Biochemist: The target is MINDY-4, a probable ubiquitin carboxyl-terminal hydrolase from green algae, and the binder is a nanobody that sits on a patch of its loops, helices and strands.

The target sequence, possibly a single domain, is: MSEDGWGVVLFVMSLALSRGVDNVRADMDEPSNSLMGMHGYCTQELVNMIILGVANSNVFDGNKHLDGATVLKGISRRCRVGLLTLFEWYKYVEVGPSLKNPSLPVWVICSESHFTVLFAQDYRPLQNQLPFDLYFYDELANQDPRGGWTARVGSSFGDRGKCEGQNIPPLECVIETRWPGVKVNWNGHDPIL

The starting nanobody is: QVQLQESGGGLVQAGGSLRLSCAASGNTFRIFAMGWYRQAPGKEREFVASISILRRTYYADSVKGRFTISRDNAKNTVYLQMNSLKPEDTAVYYCAVAEFNPYRGRFTIAYWGQGTQVTVSS

In silico complex, binder last:
């Protein structure tokens, strides 16, 4: 339960113990960092540990070398499930090819601490073969238990500039970080970020 | 590189209301979240409320239901409406801004205001 903090704490501890606390610390760029973020934000390390089983601090592929011999550790393994994030739309991060092109057509969409699962029943999305259908699941999307929420993603120039200048973009802007320029038909749904 | 200008503090009787404002200026492109902390004499600075660019709000338990945070993204300004004020709300209130820190791979509080005094008399 998101309102009951004990369930989340036990889950996070279970993940850390499963991987081993020392291994979790070694996964991170800064071993002293917490898996729990400030005030309602999930850390990237926690998200990555859930998706990948390792607490990487970053979402780009490979290592980045900074001044002073500091090295930021990125994704070095094939990802089965991918990640798309609002933070890339805001240009805070750049998600690397491993997370954008997972081996399964399944992505977690992250917008702060709100998560949507996006998946397909075929490999057309991974092959960039437009149009394709996506299914999405959003635990916060109201009490309506209809699990058949779908979106059709088609080739188009899109509404260029539609996502630019927005303070709060619609969800399709996050989708466009993986498939630039596409048009998304939500089939009458109004998904939330 | 970001300057924070707070206003709205003052003296008020218990049960009264105040509205704090904090305007951010300068290189504001990287601002993701804005919020308020407070520090009473002899105590550590404590979280009060925050609001993200998505307008998701978070509150300390001690202020839920009495305080409301909001923001005007066009003006890069955050507001704290404080109702039903109690003497224990007396503190210096600090505006805080969170930005993404690429060296830490996470959001951190990057800027603090100078603080505005709120005094609630019995």
């Amino acid at each position: 339960m998101s309102e009951d903090g004990w369930g989340v704490v036990l889950f996070v501890m279970s993940l850390a113990l499963s991987r081993g606390v020392d291994n979790v610390r070694a996964d991170m760029d800064e071993p002293s960092n917490s898996l729990m973020g400030m005030h309602g934000y999930c850390t990237q390390e926690l998200v990555n540990m859930i998706i990948l089983g390792v607490a990487n601090s970053n979402v780009f592929d490979g290592n980045k070398h900074l001044d002073g011999a500091t090295v930021l550790k990125g994704i070095s393994r094939r990802c089965r499930v991918g990640l798309l994030t609002l933070f890339e739309w805001y240009k805070y991060v750049e998600v690397g090819p491993s997370l954008k092109n997972p081996s399964l057509p399944v992505w977690v969409i992250c917008s702060e601490s709100h998560f949507t699962v996006l998946f397909a029943q075929d490999y057309r999305p991974l092959q960039n073969q437009l149009p394709f259908d996506l299914y999405f699941y959003d635990e916060l999307a109201n009490q309506d238990p209809r699990g058949g929420w779908t979106a059709r993603v088609g080739s188009s120039f899109g509404d260029r500039g539609k996502c630019e200048g927005q303070n709060i973009p619609p969800l399709e802007c996050v989708i466009e970080t993986r498939w630039p320029g596409v048009k998304v038909n939500w089939n009458g749904h109004d998904p939330i970020l | 590189q970001v300057q924070l200008q707070e206003s709205g503090g003052g003296l008020v009787q218990a049960g009264g209301s105040l509205r704090l404002s904090c305007a951010a200026s300068g290189n504001t492109f990287r601002i993701f979240a804005m919020g308020w902390y407070r520090q009473a004499p002899g105590k550590e600075r404590e979280f009060v409320a925050s609001i993200s660019i998505l307008r998701r709000t978070y509150y300390a338990d001690s202020v839920k239901g009495r305080f409301t945070i909001s923001r005007d993204n066009a003006k890069n300004t955050v507001y704290l409406q404080m109702n039903s004020l109690k003497p224990e709300d007396t503190a210096v209130y600090y505006c805080a801004v969170a930005e993404f820190n690429p060296y830490r791979g996470r959001f951190t509080i990057a800027y603090w205001g100078q603080g505005t005094q709120v005094t609630v008399s019995s």

Structural biologist: All the structures and binding outcomes here are computed predictions, with no assay behind them. Numbering runs sequentially along each chain rather than by an antibody scheme.

Biochemist: What happens with the nanobody changes Phe29→Asp/Pro102→Asp/Arg106→Tyr?

Structural biologist: Phe29 in CDR1 and Pro102 in CDR3 only graze target Tyr90 and Leu72, respectively. Arg106 in CDR3 rests on target Asn33, hydrogen-bonds to the Ser34 backbone and forms a salt bridge with Glu45. The candidate is predicted to bind worse than the start and has no reliable pose. Losing the charge pair may contribute.

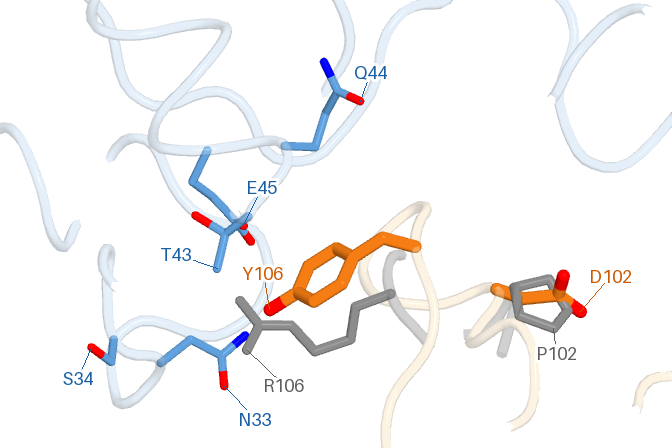
Arg106→Tyr and Pro102→Asp are shown with target Asn33, Ser34 and Glu45, with old side chains gray, new ones orange and target residues blue. These views use one predicted model apiece and draw its polar contacts as dashes; the discussion ignores those that don't recur across predictions.

Biochemist: And Arg106→Tyr alone?

Structural biologist: This removes the same link to target Asn33, Ser34 and Glu45, and predicted binding is again worse, with no dependable placement. Tyrosine cannot supply a positive charge for the glutamate, which probably explains the loss. The start remains the running best.

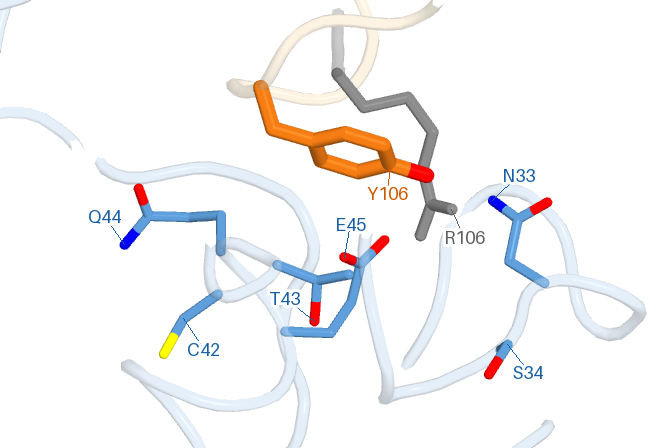
Arg106→Tyr is shown with target Asn33, Ser34, Thr43 and Glu45.

Biochemist: How about Phe32→Tyr/Ala33→Ile/Tyr103→Arg?

Structural biologist: In CDR1, Phe32 sits among target Tyr41, Phe87, Tyr90, Tyr92 and Glu112, while Ala33 touches Tyr41. Tyr103 in CDR3 lies against target Leu66. This candidate is predicted to bind far better and becomes the running best.

Tyr32 keeps those neighbors except Tyr41 and adds a hydrogen bond to Glu112. Ile33 and Arg103 retain their predecessors' partners. The unchanged binder Arg30 now meets target Trp89 and Tyr90 and bonds to the Gln166 backbone. Tyrosine plausibly suits an aromatic patch with an acid at its edge, but the three changes come together, so none can take the credit alone.

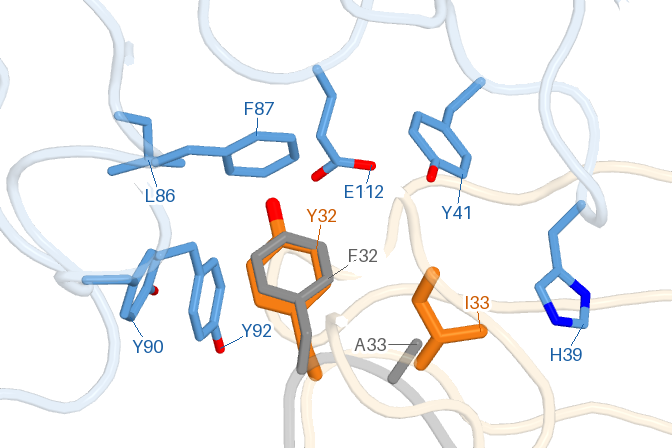
Phe32→Tyr and Ala33→Ile are shown with target Tyr41, Phe87, Tyr90, Tyr92 and Glu112.

Biochemist: What does Gly105→Asn do on that background?

Structural biologist: Gly105 in CDR3 has no consistent target partner. With asparagine the nanobody is predicted to bind better, so the change is carried forward. Asn105 hydrogen-bonds to the backbone of target Ser57. That added polar anchor seems to outweigh the packing lost between binder Leu54 and target Leu86, and between binder Arg56 and target Glu112.

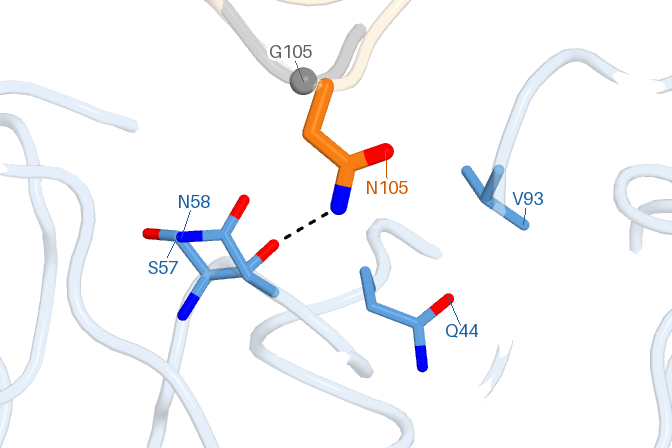
Gly105→Asn is shown with target Gln44, Ser57, Asn58 and Val93.

Biochemist: What about Phe29→Gln/Arg56→Lys/Asn105→Trp?

Structural biologist: Phe29 now brushes target Asn167, and Asn105 holds the Ser57 backbone. Arg56 in CDR2 bonds to target Ser111 and the Leu193 backbone while pairing with Glu112. Predicted binding is far worse than for the running best, and the pose is uncertain. Lysine keeps the charge but probably cannot reproduce arginine's spread of hydrogen bonds, and tryptophan may be too bulky at 105.

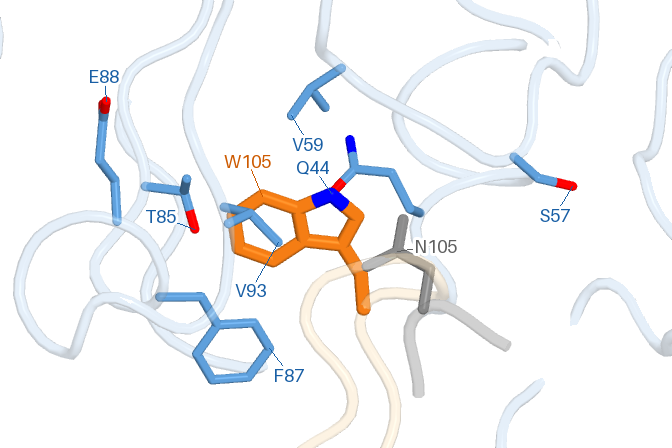
Asn105→Trp is laid onto the earlier design's pose with target Gln44, Ser57, Phe87 and Val93.

Biochemist: And Tyr58→Gln/Phe100→Gly/Pro102→Leu?

Structural biologist: Tyr58 in CDR2 covers target His39 and Gly40. In CDR3, Phe100 lies on target Tyr92 and Val93, and Pro102 skims Leu72. The candidate is predicted to bind far worse, with no trustworthy arrangement to inspect. Two packing rings disappear, and adding glycine while removing proline could also loosen CDR3.

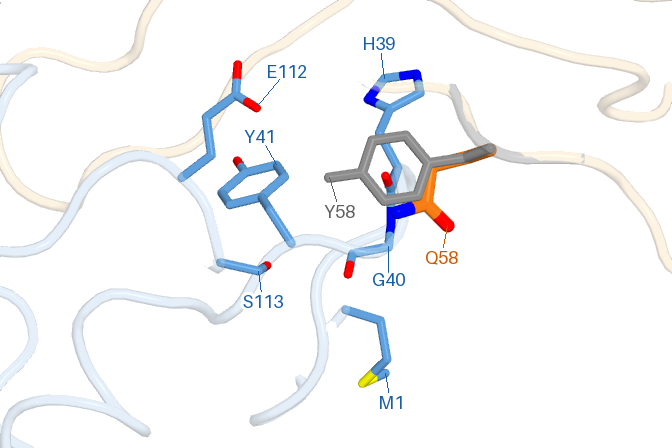
Tyr58→Gln is laid onto the earlier design's pose with target His39, Gly40 and Tyr41.

Biochemist: How does Phe29→Met/Arg55→Trp/Arg106→Pro fare?

Structural biologist: Phe29 and CDR2's Arg55 make only glancing contact with target Asn167 and Ile168, whereas Arg106 engages Asn33 and Glu45. The prediction is far worse binding, without a settled pose. Proline removes the salt bridge and restricts the backbone, making it a reasonable suspect, though the other changes may matter too.

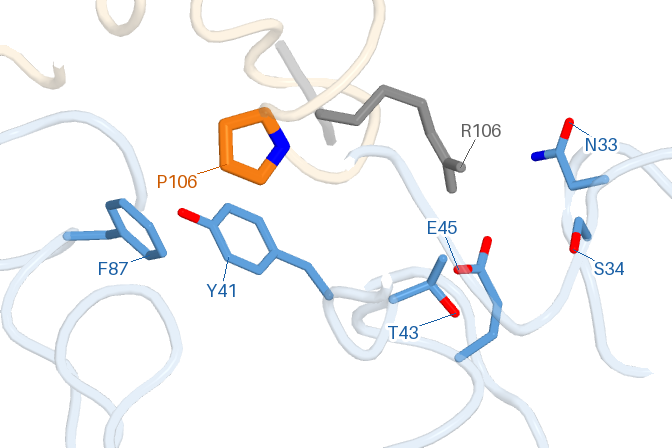
Arg106→Pro is shown with target Asn33, Ser34, Thr43 and Glu45.

Biochemist: What comes of Arg103→Phe/Arg106→Pro/Phe107→Leu?

Structural biologist: All three are in CDR3. In the running best, Arg103 touches target Leu66 and bonds to Thr70, and Arg106 pairs with target Glu45. Phe107 nestles against target Phe87 and Tyr92, with its backbone bonded to Tyr41. This candidate is also predicted to bind far worse. Its contacts cannot be assigned with confidence, but giving up both a charge pair and aromatic packing is a likely cause.

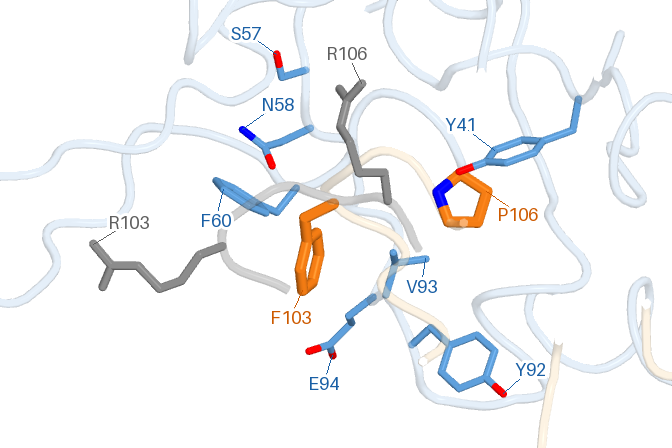
Arg103→Phe and Arg106→Pro are laid onto the earlier design's pose with target Tyr41, Ser57, Tyr92 and Val93.

Biochemist: What about Ser50→Leu?

Structural biologist: Ser50 in CDR2 sits against target His39. Predicted binding is about the same, so the running best keeps serine. Leu50 reaches target Met38 instead. Binder Leu54 and Arg56 regain their packing on target Leu86 and Glu112, and binder Tyr58 bonds to Glu112. However, Arg56 loses a bond to target Ser111, and Tyr58 leaves target Gly40. The gains and losses appear to cancel.

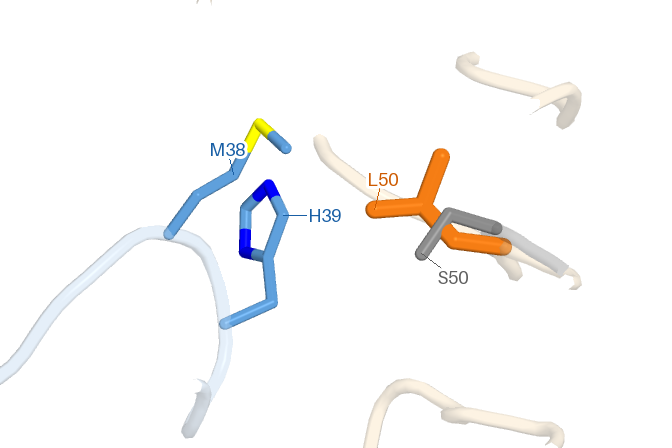
Ser50→Leu is shown with target Met38 and His39.

Biochemist: And Ile33→Ser?

Structural biologist: In the running best, Ile33 only just reaches target His39. The serine version is predicted to bind worse. Ser33 hydrogen-bonds to His39, and the nanobody gains packing on target Tyr41 and Leu86, but binder Arg30 loses its hold on target Trp89, Tyr90 and Gln166. Isoleucine's bulk may help position CDR1, which could be worth more than a new hydrogen bond.

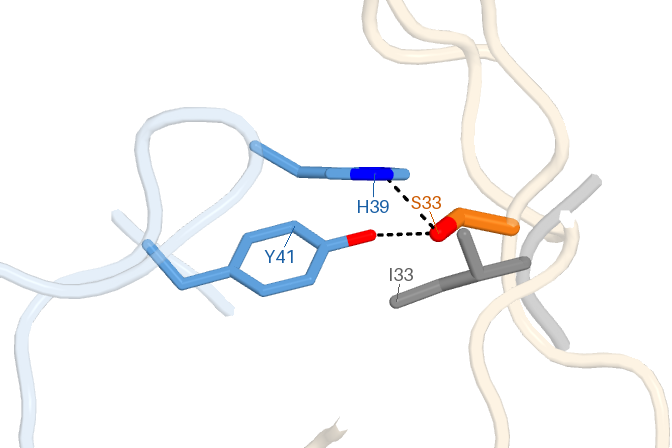
Ile33→Ser is shown with target His39 and Tyr41.

Biochemist: What does Arg103→Lys do?

Structural biologist: Arg103 lies along target Leu66 and bonds to Thr70. The swap leaves predicted binding essentially unchanged and is not kept. Lys103 still touches Leu66 but lacks the hydrogen bond, which suggests that bond adds little.

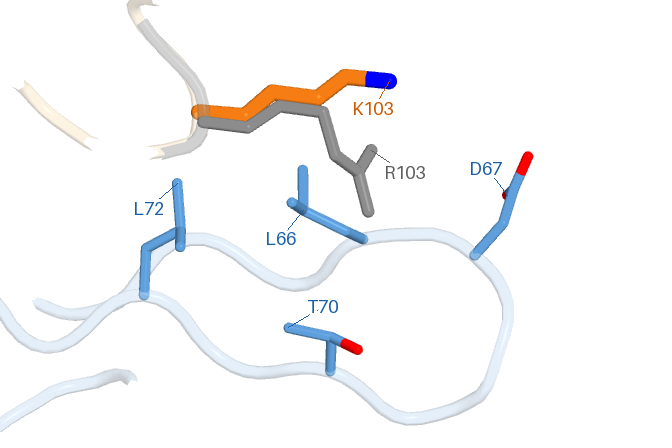
Arg103→Lys is shown with target Leu66, Asp67, Thr70 and Leu72.

Biochemist: And Arg103→Tyr, restoring the starting residue?

Structural biologist: The same contacts with target Leu66 and Thr70 are at stake. The candidate is predicted to bind about as well as the running best, so arginine stays. Tyr103 also leans on Leu66, which apparently accepts either a ring or a long aliphatic stem. This points to the CDR1 pair as the likelier source of the earlier large gain.

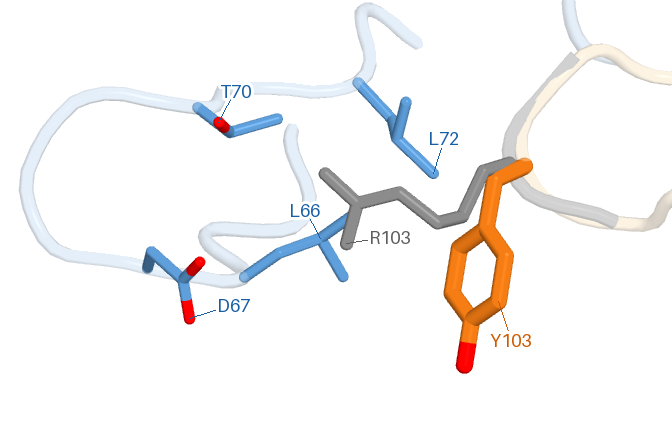
Arg103→Tyr is shown with target Leu66, Asp67, Thr70 and Leu72.

Biochemist: How about Phe107→Tyr?

Structural biologist: The Phe107 ring meets target Phe87 and Tyr92, and its backbone bonds to Tyr41. With just a hydroxyl added, the nanobody is predicted to bind far worse, and no convincing pose emerges. My inference is that this spot lacks either room or a polar partner for the hydroxyl. The same substitution at binder position 32 has target Glu112 to bond with.

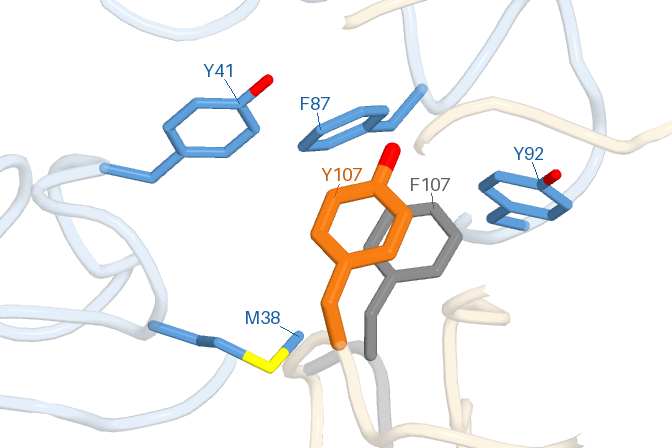
Phe107→Tyr is shown with target Met38, Tyr41, Phe87 and Tyr92.

Biochemist: What happens with Tyr32→Phe/Asn105→Gly/Arg106→Thr?

Structural biologist: Tyr32 sits in the aromatic patch and bonds to target Glu112, while Asn105 and Arg106 hold target Ser57 and Glu45. Predicted binding is far worse, and the nanobody shifts. Phe32 keeps only its packing on target Tyr90 and Glu112. Gly105 grazes target Cys42 and Gln44, and Thr106 bonds to the Cys42 backbone and touches Thr43.

Binder Ile33 and Tyr58 gain packing around target Tyr41, but binder Arg30 loses its contacts even with isoleucine at 33. Removing several polar anchors together probably lets the interface slide.

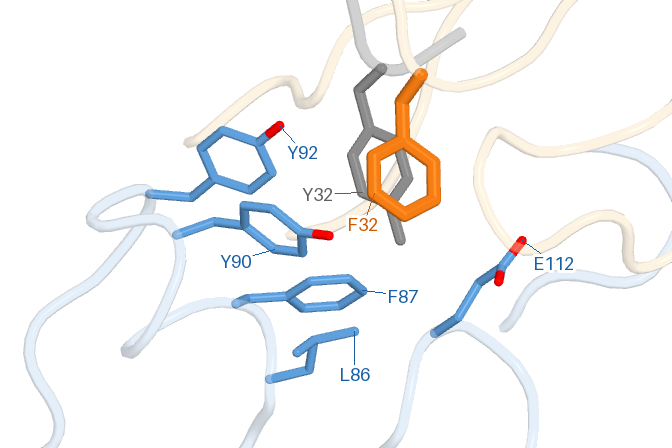
Tyr32→Phe is shown with target Phe87, Tyr90, Tyr92 and Glu112.

Biochemist: And Tyr32→Met/Phe100→Ile/Arg104→Lys?

Structural biologist: Tyr32 and Phe100 both touch target Tyr92 and its neighbors, and Arg104 in CDR3 bonds to target Asn33. This combination is predicted to bind far worse and cannot be placed reliably. Aliphatic side chains may be poor substitutes for rings on this surface, although the lysine's share is unresolved.

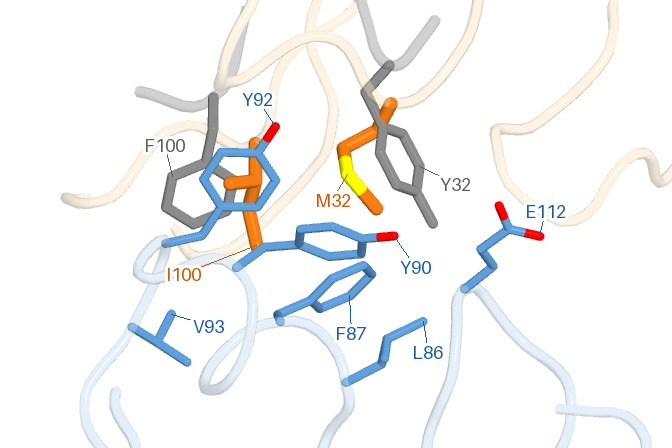
Tyr32→Met and Phe100→Ile are shown with target Phe87, Tyr90, Tyr92, Val93 and Glu112.

Biochemist: What about Ser50→Tyr/Ile53→Trp/Phe107→Leu?

Structural biologist: Ser50 touches target His39, and Ile53 in CDR2 skirts target Tyr90, Asn167 and Ile168. Phe107 rests on target Phe87 and Tyr92. Far worse binding is predicted, in a different pose. Trp53 takes over target Phe87, Tyr90 and Tyr92, with its backbone bonded to Glu112. Leu107 moves to target His39 and Tyr41, and Tyr50 finds no stable partner. The tryptophan may compete for the patch Phe107 leaves, so its many contacts could come at the expense of the overall fit.

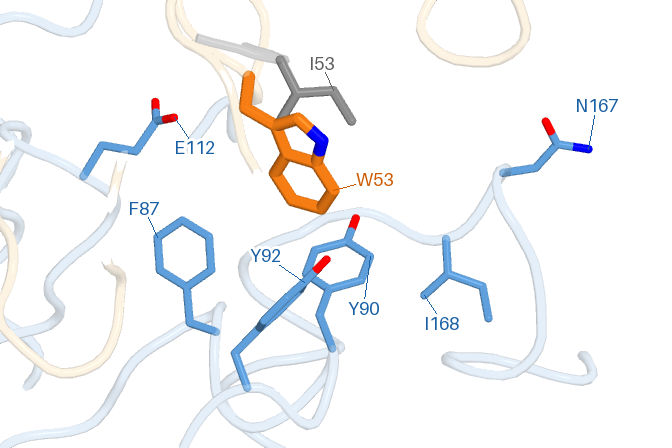
Ile53→Trp is shown with target Phe87, Tyr90, Tyr92 and Glu112.

Biochemist: How does Arg106→His fare?

Structural biologist: Arg106 lies against target Asn33 and pairs with Glu45. The histidine candidate is predicted to bind worse. His106 touches target Thr43 and makes no salt bridge. It is shorter and mostly neutral, so this result, like the tyrosine one, suggests a need for a positive charge that reaches Glu45.

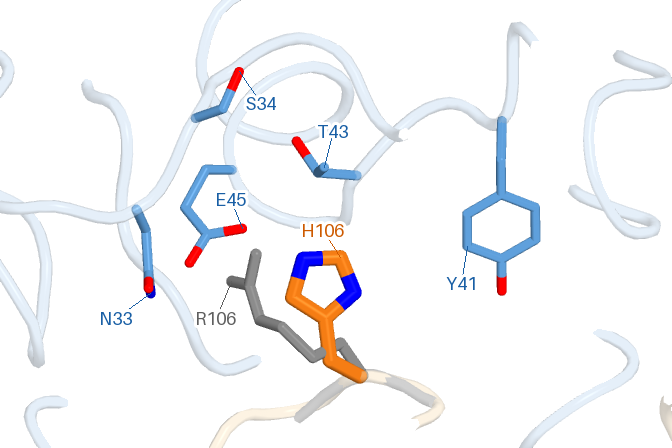
Arg106→His is shown with target Asn33, Thr43 and Glu45.

Biochemist: Which design is best overall?

Structural biologist: It carries Phe32→Tyr/Ala33→Ile/Tyr103→Arg/Gly105→Asn and is predicted to bind far better than the start, with a confidently modelled interface.

Its sequence is: QVQLQESGGGLVQAGGSLRLSCAASGNTFRIYIMGWYRQAPGKEREFVASISILRRTYYADSVKGRFTISRDNAKNTVYLQMNSLKPEDTAVYYCAVAEFNPRRNRFTIAYWGQGTQVTVSS

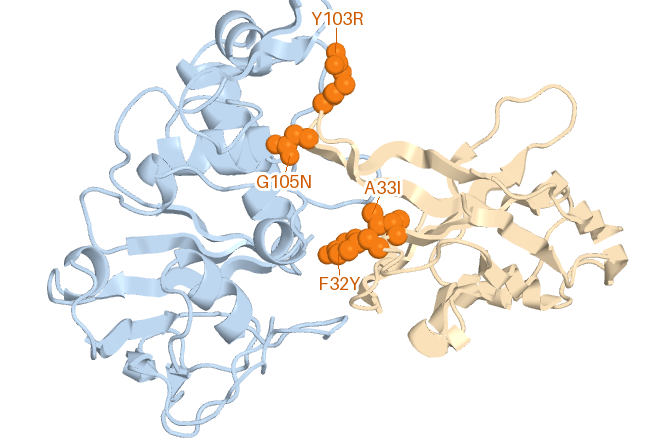
The whole final complex is shown with the target pale blue, the binder pale orange and the side chains that differ from the start as orange spheres.

Biochemist: So what does this target want from a binder?

Structural biologist: The predictions favor aromatic rings against the target's Phe87, Tyr90 and Tyr92 patch, surrounded by polar anchors. Single changes give the clearest support to the binder's phenylalanine at 107, arginine at 106 for target Glu45, asparagine at 105 for the target Ser57 backbone, and isoleucine over serine at 33.

Combined changes and contacts also favor, less certainly, binder Tyr32 and Arg56 beside target Glu112, rings at binder positions 58 and 100, and a CDR1 shape that keeps Arg30 engaged. Binder position 103 accepts arginine, lysine or tyrosine, and 50 accepts serine or leucine.

The predictions argue against adding a hydroxyl at 107, removing the charge at 106 or stripping away several interface rings at once. They also suggest caution with large new rings in CDR2, and with any new contact gained at the cost of established ones.